# Reading the interface of a nanobody designed against GcvH

The starting design is a nanobody modelled with all three CDR loops against a largely acidic face of its target, the glycine cleavage system protein GcvH from a Planctomycetota bacterium. All structures and binding changes here are computed by a model that assesses predicted interfaces, not measured.

Target: MAETRYTEKHEWARLEDDGLVTCGITQHAVDELNDLTFLDYRVAAGDTVEQGQVFGEIDSVKATSELFAPVSGTVEEINERFTSEDELPAINASPQGEGWMIKIKPSDASQHGALLDEAAYEAHCG

Starting design: QVQLVESGGGLVQVGGSLRLSCVVSGSISRRYVLGWYRQAPGKRREMVADITYRGRAYYAGSVKGRFTISRDNAKKTSYLQMNNVKPEDTGVYYCRLLQRSAYWGQGTQVTVSS

Folding the sequences together gives this model.
């Protein structure tokens, strides 16, 4: 079964059955940001990332926020849908479904399990 | 079609400074991230620095505090100011433009000599 864990910066990270980690922002982050207007990726497929590295920036009507890589590894895929501004509402509508942002092939298997589980993340959000 | 032209590479003494430039030309319809990567002999191409369209800069740990990336959106140009250079900074420096896909320049050689 896929397991979802969370960062303190409001990213979710789902460890898939094939070993990839799918990442995006949580419903909490979407609620705080409101209507999304632009997403700048700093990474492409084939790039390496370190845990906590900023992989992109997201703009909303309220603010600009950095997007942090939940785990270290190689970027397997970015969601190219969101290089089009017209597609960003899908993130608002389904942040953990169609709103996924990157997939990472992890280089350190221990990192995902050290992230916040759902209970710890809910406690972090208050 | 997007083209990237690097300039400013060359020989520099250890502890010295060098400034690289990358001029973007062609049709660009969307915002883009500009970056600098480098490749030393026998090593992978690695990120050195990049800068988002809004001007936020990011650095590899090995160059943080010594290099500064900047951009001029009106001139479609990015700059990499390399200060206090070290022998390990030797390599071919590539400009990258990232939008939907990555575009690369031809590279410019930087050689740090003692």
């Amino acid at each position: 079964m896929a397991e979802t864990r969370y960062t303190e910066k409001h990213e979710w990270a789902r460890l898939e059955d094939d070993g990839l980690v799918t990442c995006g922002i949580t419903q909490h982050a979407v609620d705080e940001l409101n209507d999304l207007t632009f997403l700048d990726y700093r990474v492409a497929a084939g790039d390496t990332v370190e845990q906590g590295q900023v992989f992109g920036e997201i703009d909303s009507v309220k603010a600009t926020s950095e997007l942090f890589a939940p785990v270290s590894g190689t970027v397997e895929e970015i969601n190219e849908r969101f290089t089009s501004e017209d597609e960003l509402p899908a993130i608002n509508a389904s942040p953990q479904g169609e709103g996924w942002m990157i997939k990472i092939k992890p280089s350190d298997a221990s990192q995902h399990g050290a992230l916040l589980d759902e209970a710890a993340y809910e406690a972090h959000c208050g | 079609q997007v083209q990237l032209v690097e300039s400013g590479g060359g020989l520099v003494q250890v502890g010295g400074s060098l400034r690289l430039s990358c001029v973007v030309s062609g049709s660009i319809s969307r915002r883009y991230v500009l970056g600098w990567y480098r490749q030393a002999p026998g090593k992978r191409r690695e990120m050195v620095a990049d800068i988002t369209y809004r001007g936020r800069a990011y650095y590899a740990g090995s160059v943080k505090g010594r290099f500064t990336i900047s951009r001029d959106n009106a001139k479609k140009t990015s700059y990499l100011q390399m200060n206090n250079v070290k022998p390990e900074d030797t390599g071919v420096y590539y400009c990258r433009l990232l939008q939907r896909s990555a575009y690369w320049g031809q590279g410019t050689q930087v050689t740090v000599s003692s």

Numbering is sequential along each chain and follows no antibody scheme. In the binder's CDR2, Asp50 pairs with target Arg42, while Thr52, Arg56 and Tyr58 gather around target Glu57 and Glu66. CDR1 reaches the target's Phe38, Asp40, Asp59 and Thr83, and CDR3 meets its Arg42, Val43, Asp47 and Thr83. Each design is built on and compared with the template, meaning the best design so far.

## The arginines and aromatic rings

What does R30Y/R56E/R100E do to the starting design?

Prediction: It ranks far worse, with no reliable pose. In the template, binder Arg30 and Arg100 rest against target Thr83, and binder Arg56 forms salt bridges with target Glu57 and Glu66. A glutamate facing those acids would plausibly be repelled, though the three swaps cannot be separated.

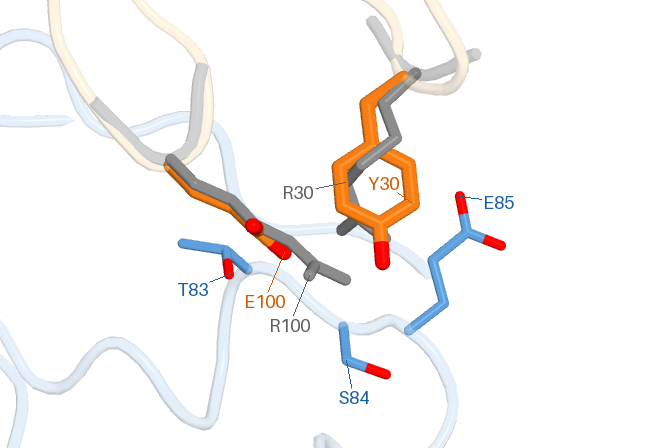
R30Y/R100E overlaid on the template's pose near target Thr83, Ser84 and Glu85, with old side chains gray, new ones orange and target residues blue. Dashes in these pictures mark polar contacts in a single prediction; the description keeps to bonds found in a majority of the models.

How does V33I/Y53W/Y58W fare?

Prediction: Predicted binding is greatly reduced, and the binder's placement becomes uncertain. Binder Val33 originally touches target Asp40, which binder Tyr53 only grazes. Binder Tyr58 lies against target Arg42, Val54 and Glu66 and hydrogen-bonds to Glu57 and Glu66. Every swap adds bulk, so crowding is a possible cause.

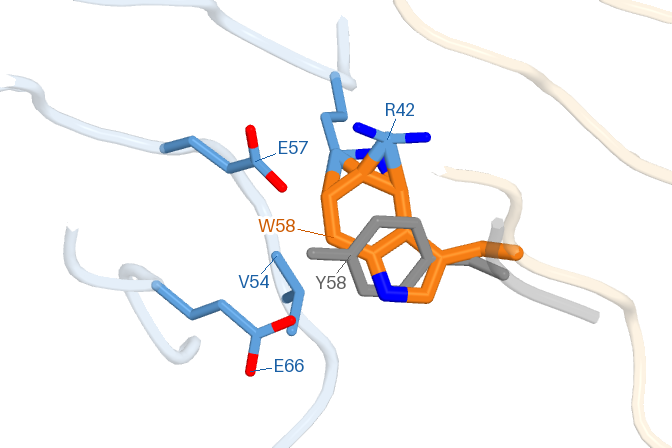
Y58W beside target Arg42, Val54, Glu57 and Glu66.

What follows from Y58D alone?

Prediction: Predicted affinity falls steeply, and no dependable pose emerges. Aspartate probably suits this site poorly because it removes the ring and replaces a hydrogen-bond donor with a negative charge near two target glutamates.

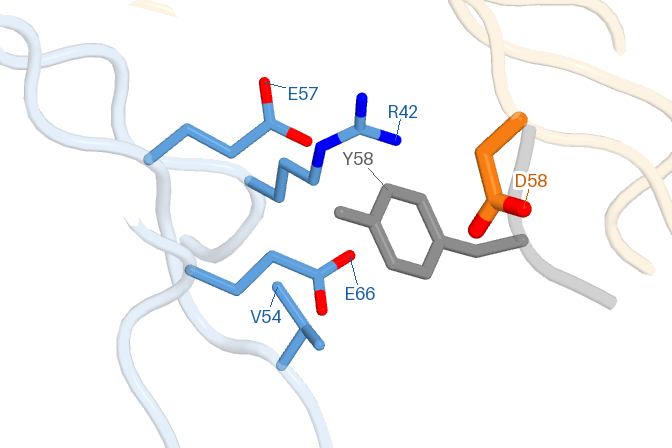
Y58D among target Arg42, Val54, Glu57 and Glu66.

## CDR3 against the target's helix and loop

What is the effect of R100S?

Prediction: Predicted binding is improved, and this design becomes the template. Binder Arg100 contacts target Thr83, whereas serine touches both Thr83 and Glu80. A compact polar side chain may fit this helical patch better, even though it gives up a positive charge near an acid.

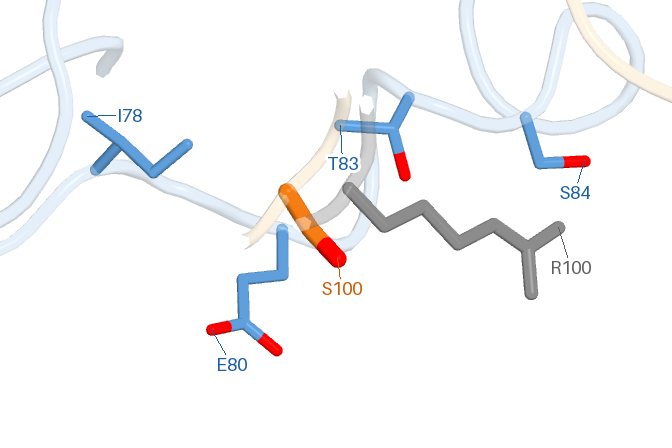
R100S near target Ile78, Glu80, Thr83 and Ser84.

With Ser100 in place, how does L98T compare?

Prediction: It ranks better and is carried forward. Binder Leu98 lies against target Arg42 and Val43, while threonine keeps only Val43. The binder also loses Val33's contact with target Asp40, Ser100's with target Thr83, and Arg96's hydrogen bond to the target Arg42 backbone. These losses do not explain the gain.

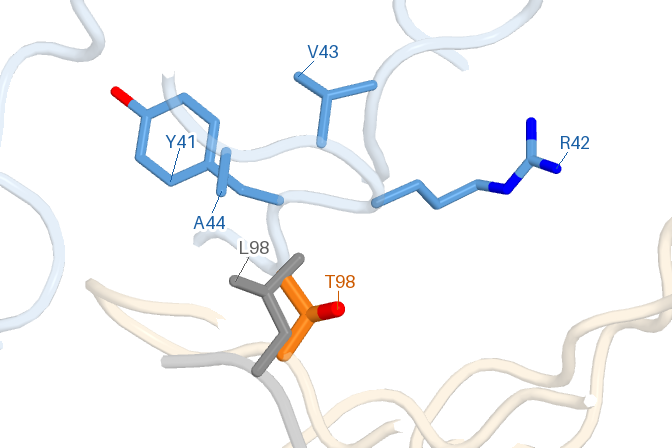
L98T alongside target Tyr41, Arg42, Val43 and Ala44.

## Salt bridges across the loops

What happens with R30G/R31D/D50N?

Prediction: The combination is expected to hurt badly, and it yields no trustworthy pose. In the template, binder Arg30 touches target Thr83, binder Arg31 leans on target Phe38 and pairs with Asp59, and binder Asp50 pairs with target Arg42. Reversing one paired charge and neutralizing another probably undoes both salt bridges.

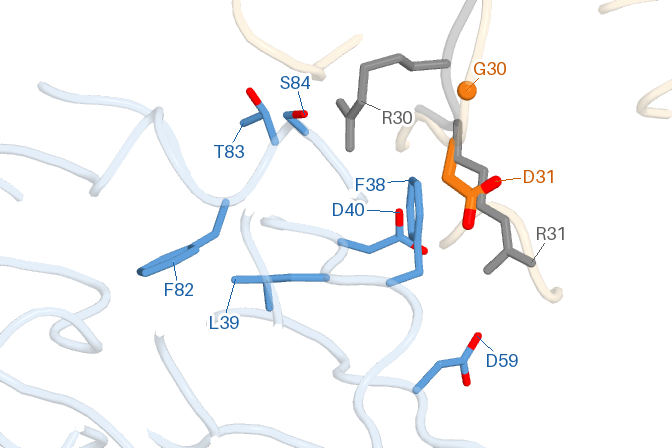
R30G/R31D laid onto the template's pose near target Phe38, Asp40, Asp59 and Thr83.

Where does R30E/R56Y/R96V rank?

Prediction: It is far inferior by the score, and its pose is unresolved. The binder gives up three arginines, including Arg56, which bridges target Glu57 and Glu66, and Arg96, which pairs with target Asp47. Poorer charge complementarity is a likely reason, although no single swap is isolated.

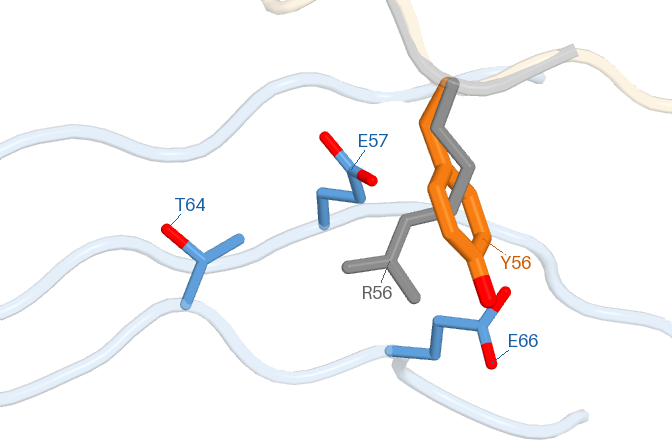
R56Y superimposed on the template's pose by target Glu57, Thr64 and Glu66.

## CDR2 and its flanking loops

How does R30K/Y58L compare with the template?

Prediction: Predicted binding is reduced. Binder Lys30 lets go of target Thr83. Binder Leu58 still touches target Arg42 but loses Val54 and Glu66, having no hydroxyl to hydrogen-bond with the latter. Binder Thr52 also loses its hydrogen bond to target Glu57, and a new backbone hydrogen bond between binder Arg56 and target Arg42 apparently fails to compensate.

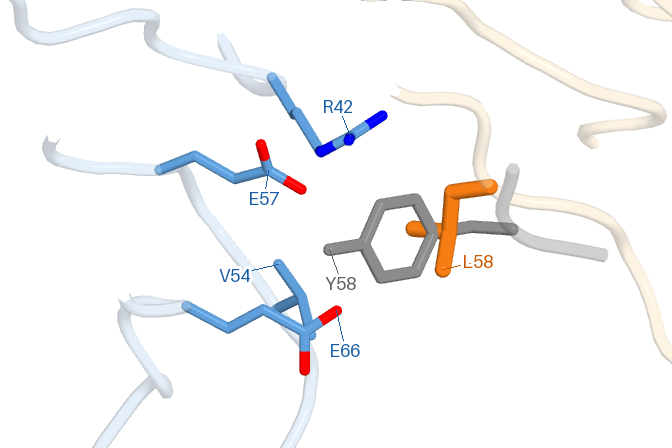
Y58L facing target Arg42, Val54, Glu57 and Glu66.

What comes of T52N/Y53L?

Prediction: This design ranks much worse. Binder Asn52 retains the hydrogen bond to target Glu57 without threonine's packing, and binder Leu53 loses a glancing contact with target Asp40. Binder Tyr58 gains a hydrogen bond to target Glu57, while binder Arg30 leaves target Thr83. Such modest shifts do not readily account for so large a drop.

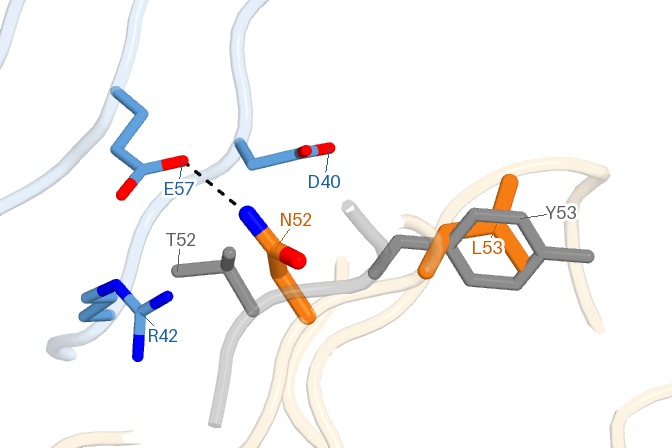
T52N/Y53L near target Asp40, Arg42 and Glu57.

What does Y53D/S100L do?

Prediction: Predicted affinity falls sharply, leaving no credible pose. Binder position 53 now places an acid near target Asp40, and position 100 offers a bulkier, nonpolar group where serine meets target Glu80. Either mismatch could contribute.

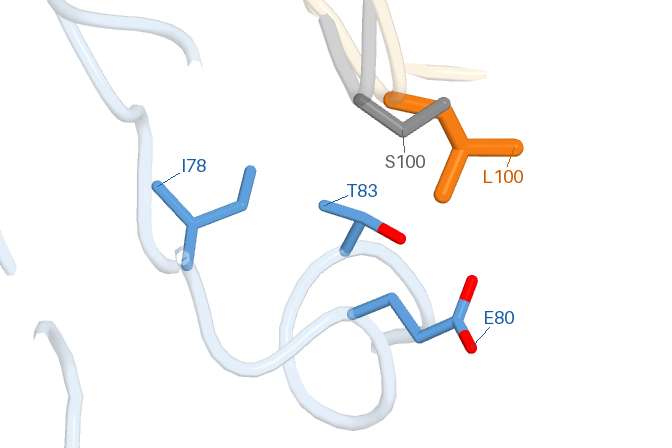
S100L beside target Ile78, Glu80 and Thr83.

How does Y58W fare by itself?

Prediction: It ranks far worse. Like tyrosine, binder Trp58 contacts target Arg42 and hydrogen-bonds to Glu66, but it trades packing against target Val54 for Glu57. The site may need tyrosine's particular shape and hydroxyl position, since keeping a ring and a donor is not enough.

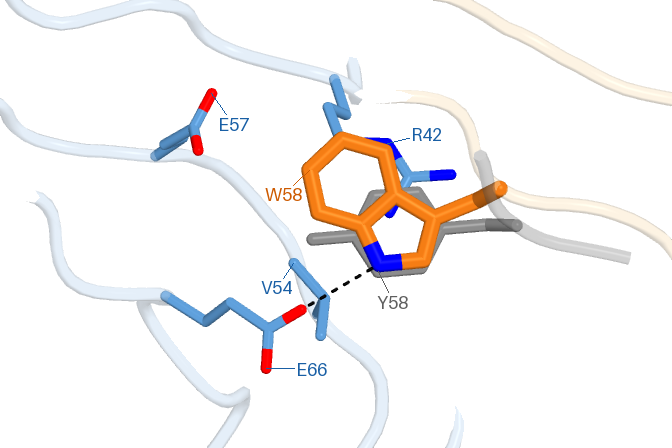
Y58W with target Arg42, Val54, Glu57 and Glu66.

What is the outcome of R30D/Y58F/T98H?

Prediction: Predicted binding is heavily reduced, and the model cannot place the binder with confidence. Binder Phe58 lacks the hydroxyl that bonds to target Glu66, binder Asp30 reverses a charge beside target Thr83, and binder His98 adds bulk at target Val43. Their individual shares are unknown.

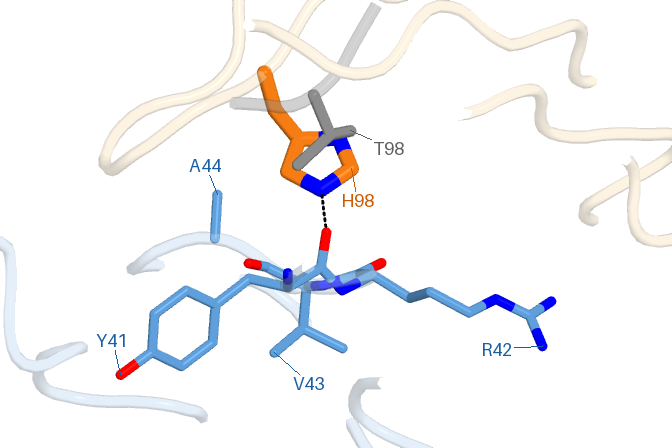
T98H next to target Tyr41, Arg42, Val43 and Ala44.

What follows from Y53L/R54G?

Prediction: Predicted affinity rises, and both swaps join the template. Neither new residue holds a steady contact, so binder Arg54's salt bridge to target Asp59 disappears. Binder Tyr58 gains a hydrogen bond to target Glu57, and binder Arg30 leaves target Thr83. Both shifts also occur with T52N/Y53L, so they cannot explain the gain alone. Glycine may let the loop settle more comfortably.

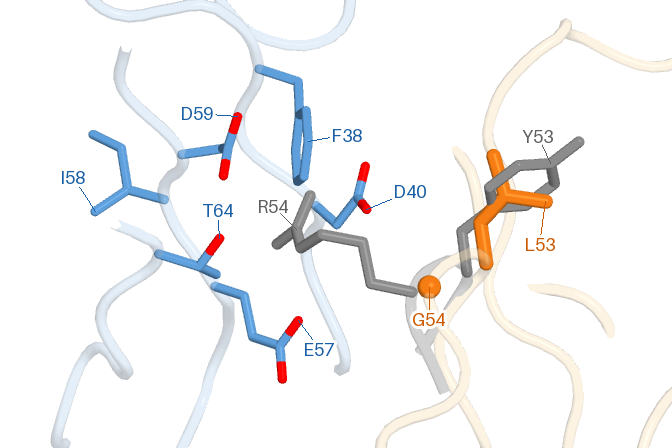
Y53L/R54G near target Phe38, Asp40, Glu57 and Asp59.

## Around CDR1 and CDR3

What is the effect of R31Y?

Prediction: The swap is expected to hurt greatly, and no reliable pose remains. In this template, binder Arg31 rests on target Phe38 and pairs with target Asp40. Tyrosine could offer packing but no salt bridge, which suggests that the charge matters.

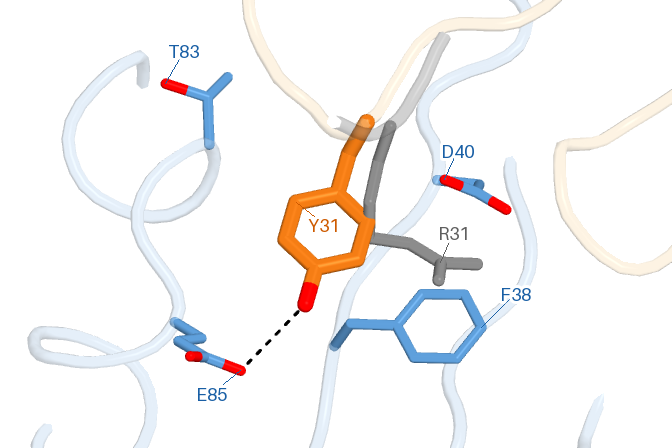
R31Y beside target Phe38, Asp40, Thr83 and Glu85.

Where does R31L/D50L/T98S stand?

Prediction: It is much inferior by the score, with an uncertain pose. Leucines cannot sustain the binder's salt bridges to target Asp40 and Arg42. Binder Thr98 only brushes target Tyr41, Arg42 and Val43, so the lost charges seem the likelier cause.

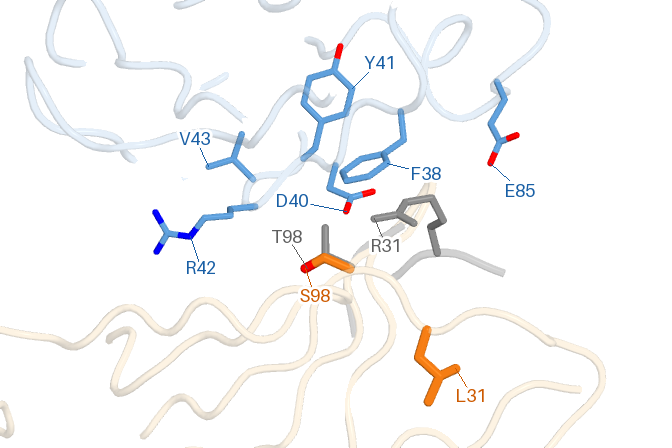
R31L/T98S overlaid on the template's pose near target Phe38, Asp40, Arg42 and Val43.

How does I28V compare?

Prediction: Predicted binding is essentially unchanged, and the template stays. Neither side chain at binder position 28 makes lasting contact with the target, consistent with little effect from trimming one carbon.

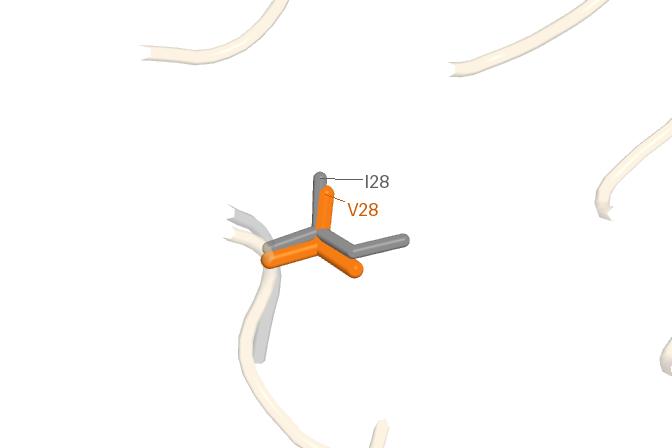
I28V, with no target residue close enough to be drawn.

What happens with I28V/Q99H/S101K?

Prediction: This design is superior by the score and becomes the template. Binder Gln99 only skims target Ile78 and Thr83, whereas histidine settles against Thr83. Binder Lys101 adds a faint touch on target Ala44, and binder Val28 remains out of contact. Since I28V alone is neutral, the CDR3 swaps probably supply the gain, though neither is tested separately.

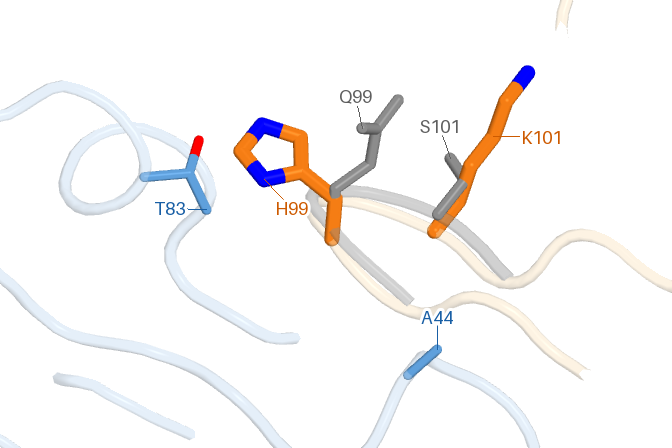
Q99H/S101K near target Ala44 and Thr83.

How does V33S/T98M/S100N fare?

Prediction: It ranks far worse and has no dependable pose. In the template, binder Val33 lies against target Arg42, binder Thr98 grazes target Tyr41 through Val43, and binder Ser100 meets target Glu80. Lost packing at 33 or added bulk in CDR3 could be responsible.

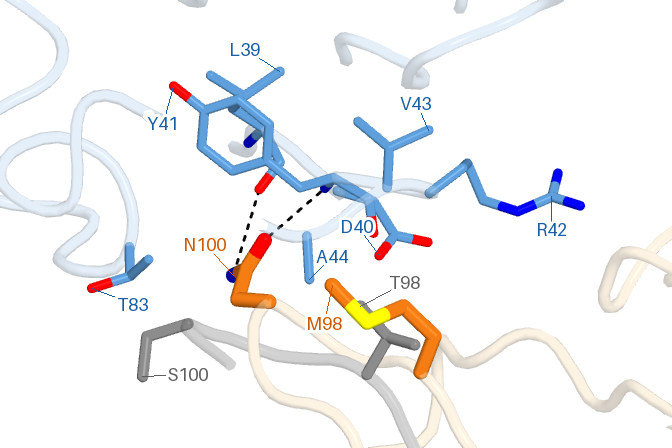
T98M/S100N by target Tyr41, Arg42, Val43 and Thr83.

## The whole interface

The best design overall carries I28V/Y53L/R54G/L98T/Q99H/R100S/S101K. It ranks far better than the start, and its interface is predicted with confidence.

Final design: QVQLVESGGGLVQVGGSLRLSCVVSGSVSRRYVLGWYRQAPGKRREMVADITLGGRAYYAGSVKGRFTISRDNAKKTSYLQMNNVKPEDTGVYYCRLTHSKAYWGQGTQVTVSS

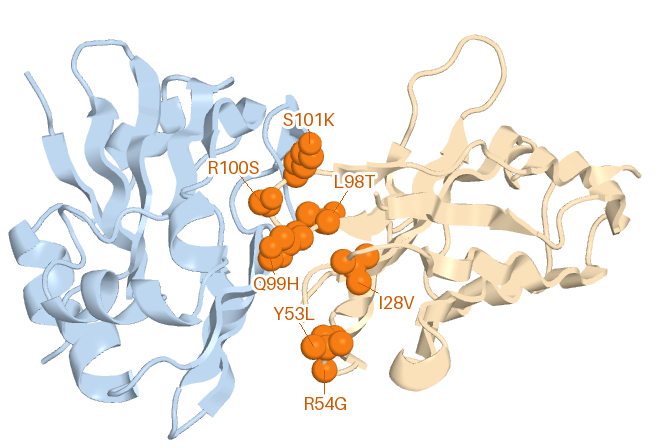
The whole final complex, with the target pale blue, the binder pale orange and side chains that differ from the start as orange spheres.

The predictions favor a binder that matches this target's charges at specific places. Binder Arg31 pairs with target Asp40, binder Arg56 with target Glu57 and Glu66, binder Arg96 with target Asp47, and binder Asp50 with target Arg42. Of these binder residues, only Arg31 is tested alone. Tyrosine is favored at binder position 58, where its ring meets target Arg42 and Val54 and its hydroxyl reaches both glutamates. Supporting contacts join binder Val33 to target Arg42, binder Thr52 to target Glu57, and binder Arg30 to target Glu85.

In CDR3, the predictions favor small polar side chains, threonine at 98 and serine at 100. The binder's His99 with Lys101, and Leu53 with Gly54, are supported only in combination. Not every arginine is needed, since those at 54 and 100 are lost in designs that rank better. The predictions argue against replacing binder Tyr58, stripping out the central salt bridges, or bringing new acids up to the target's acidic patches.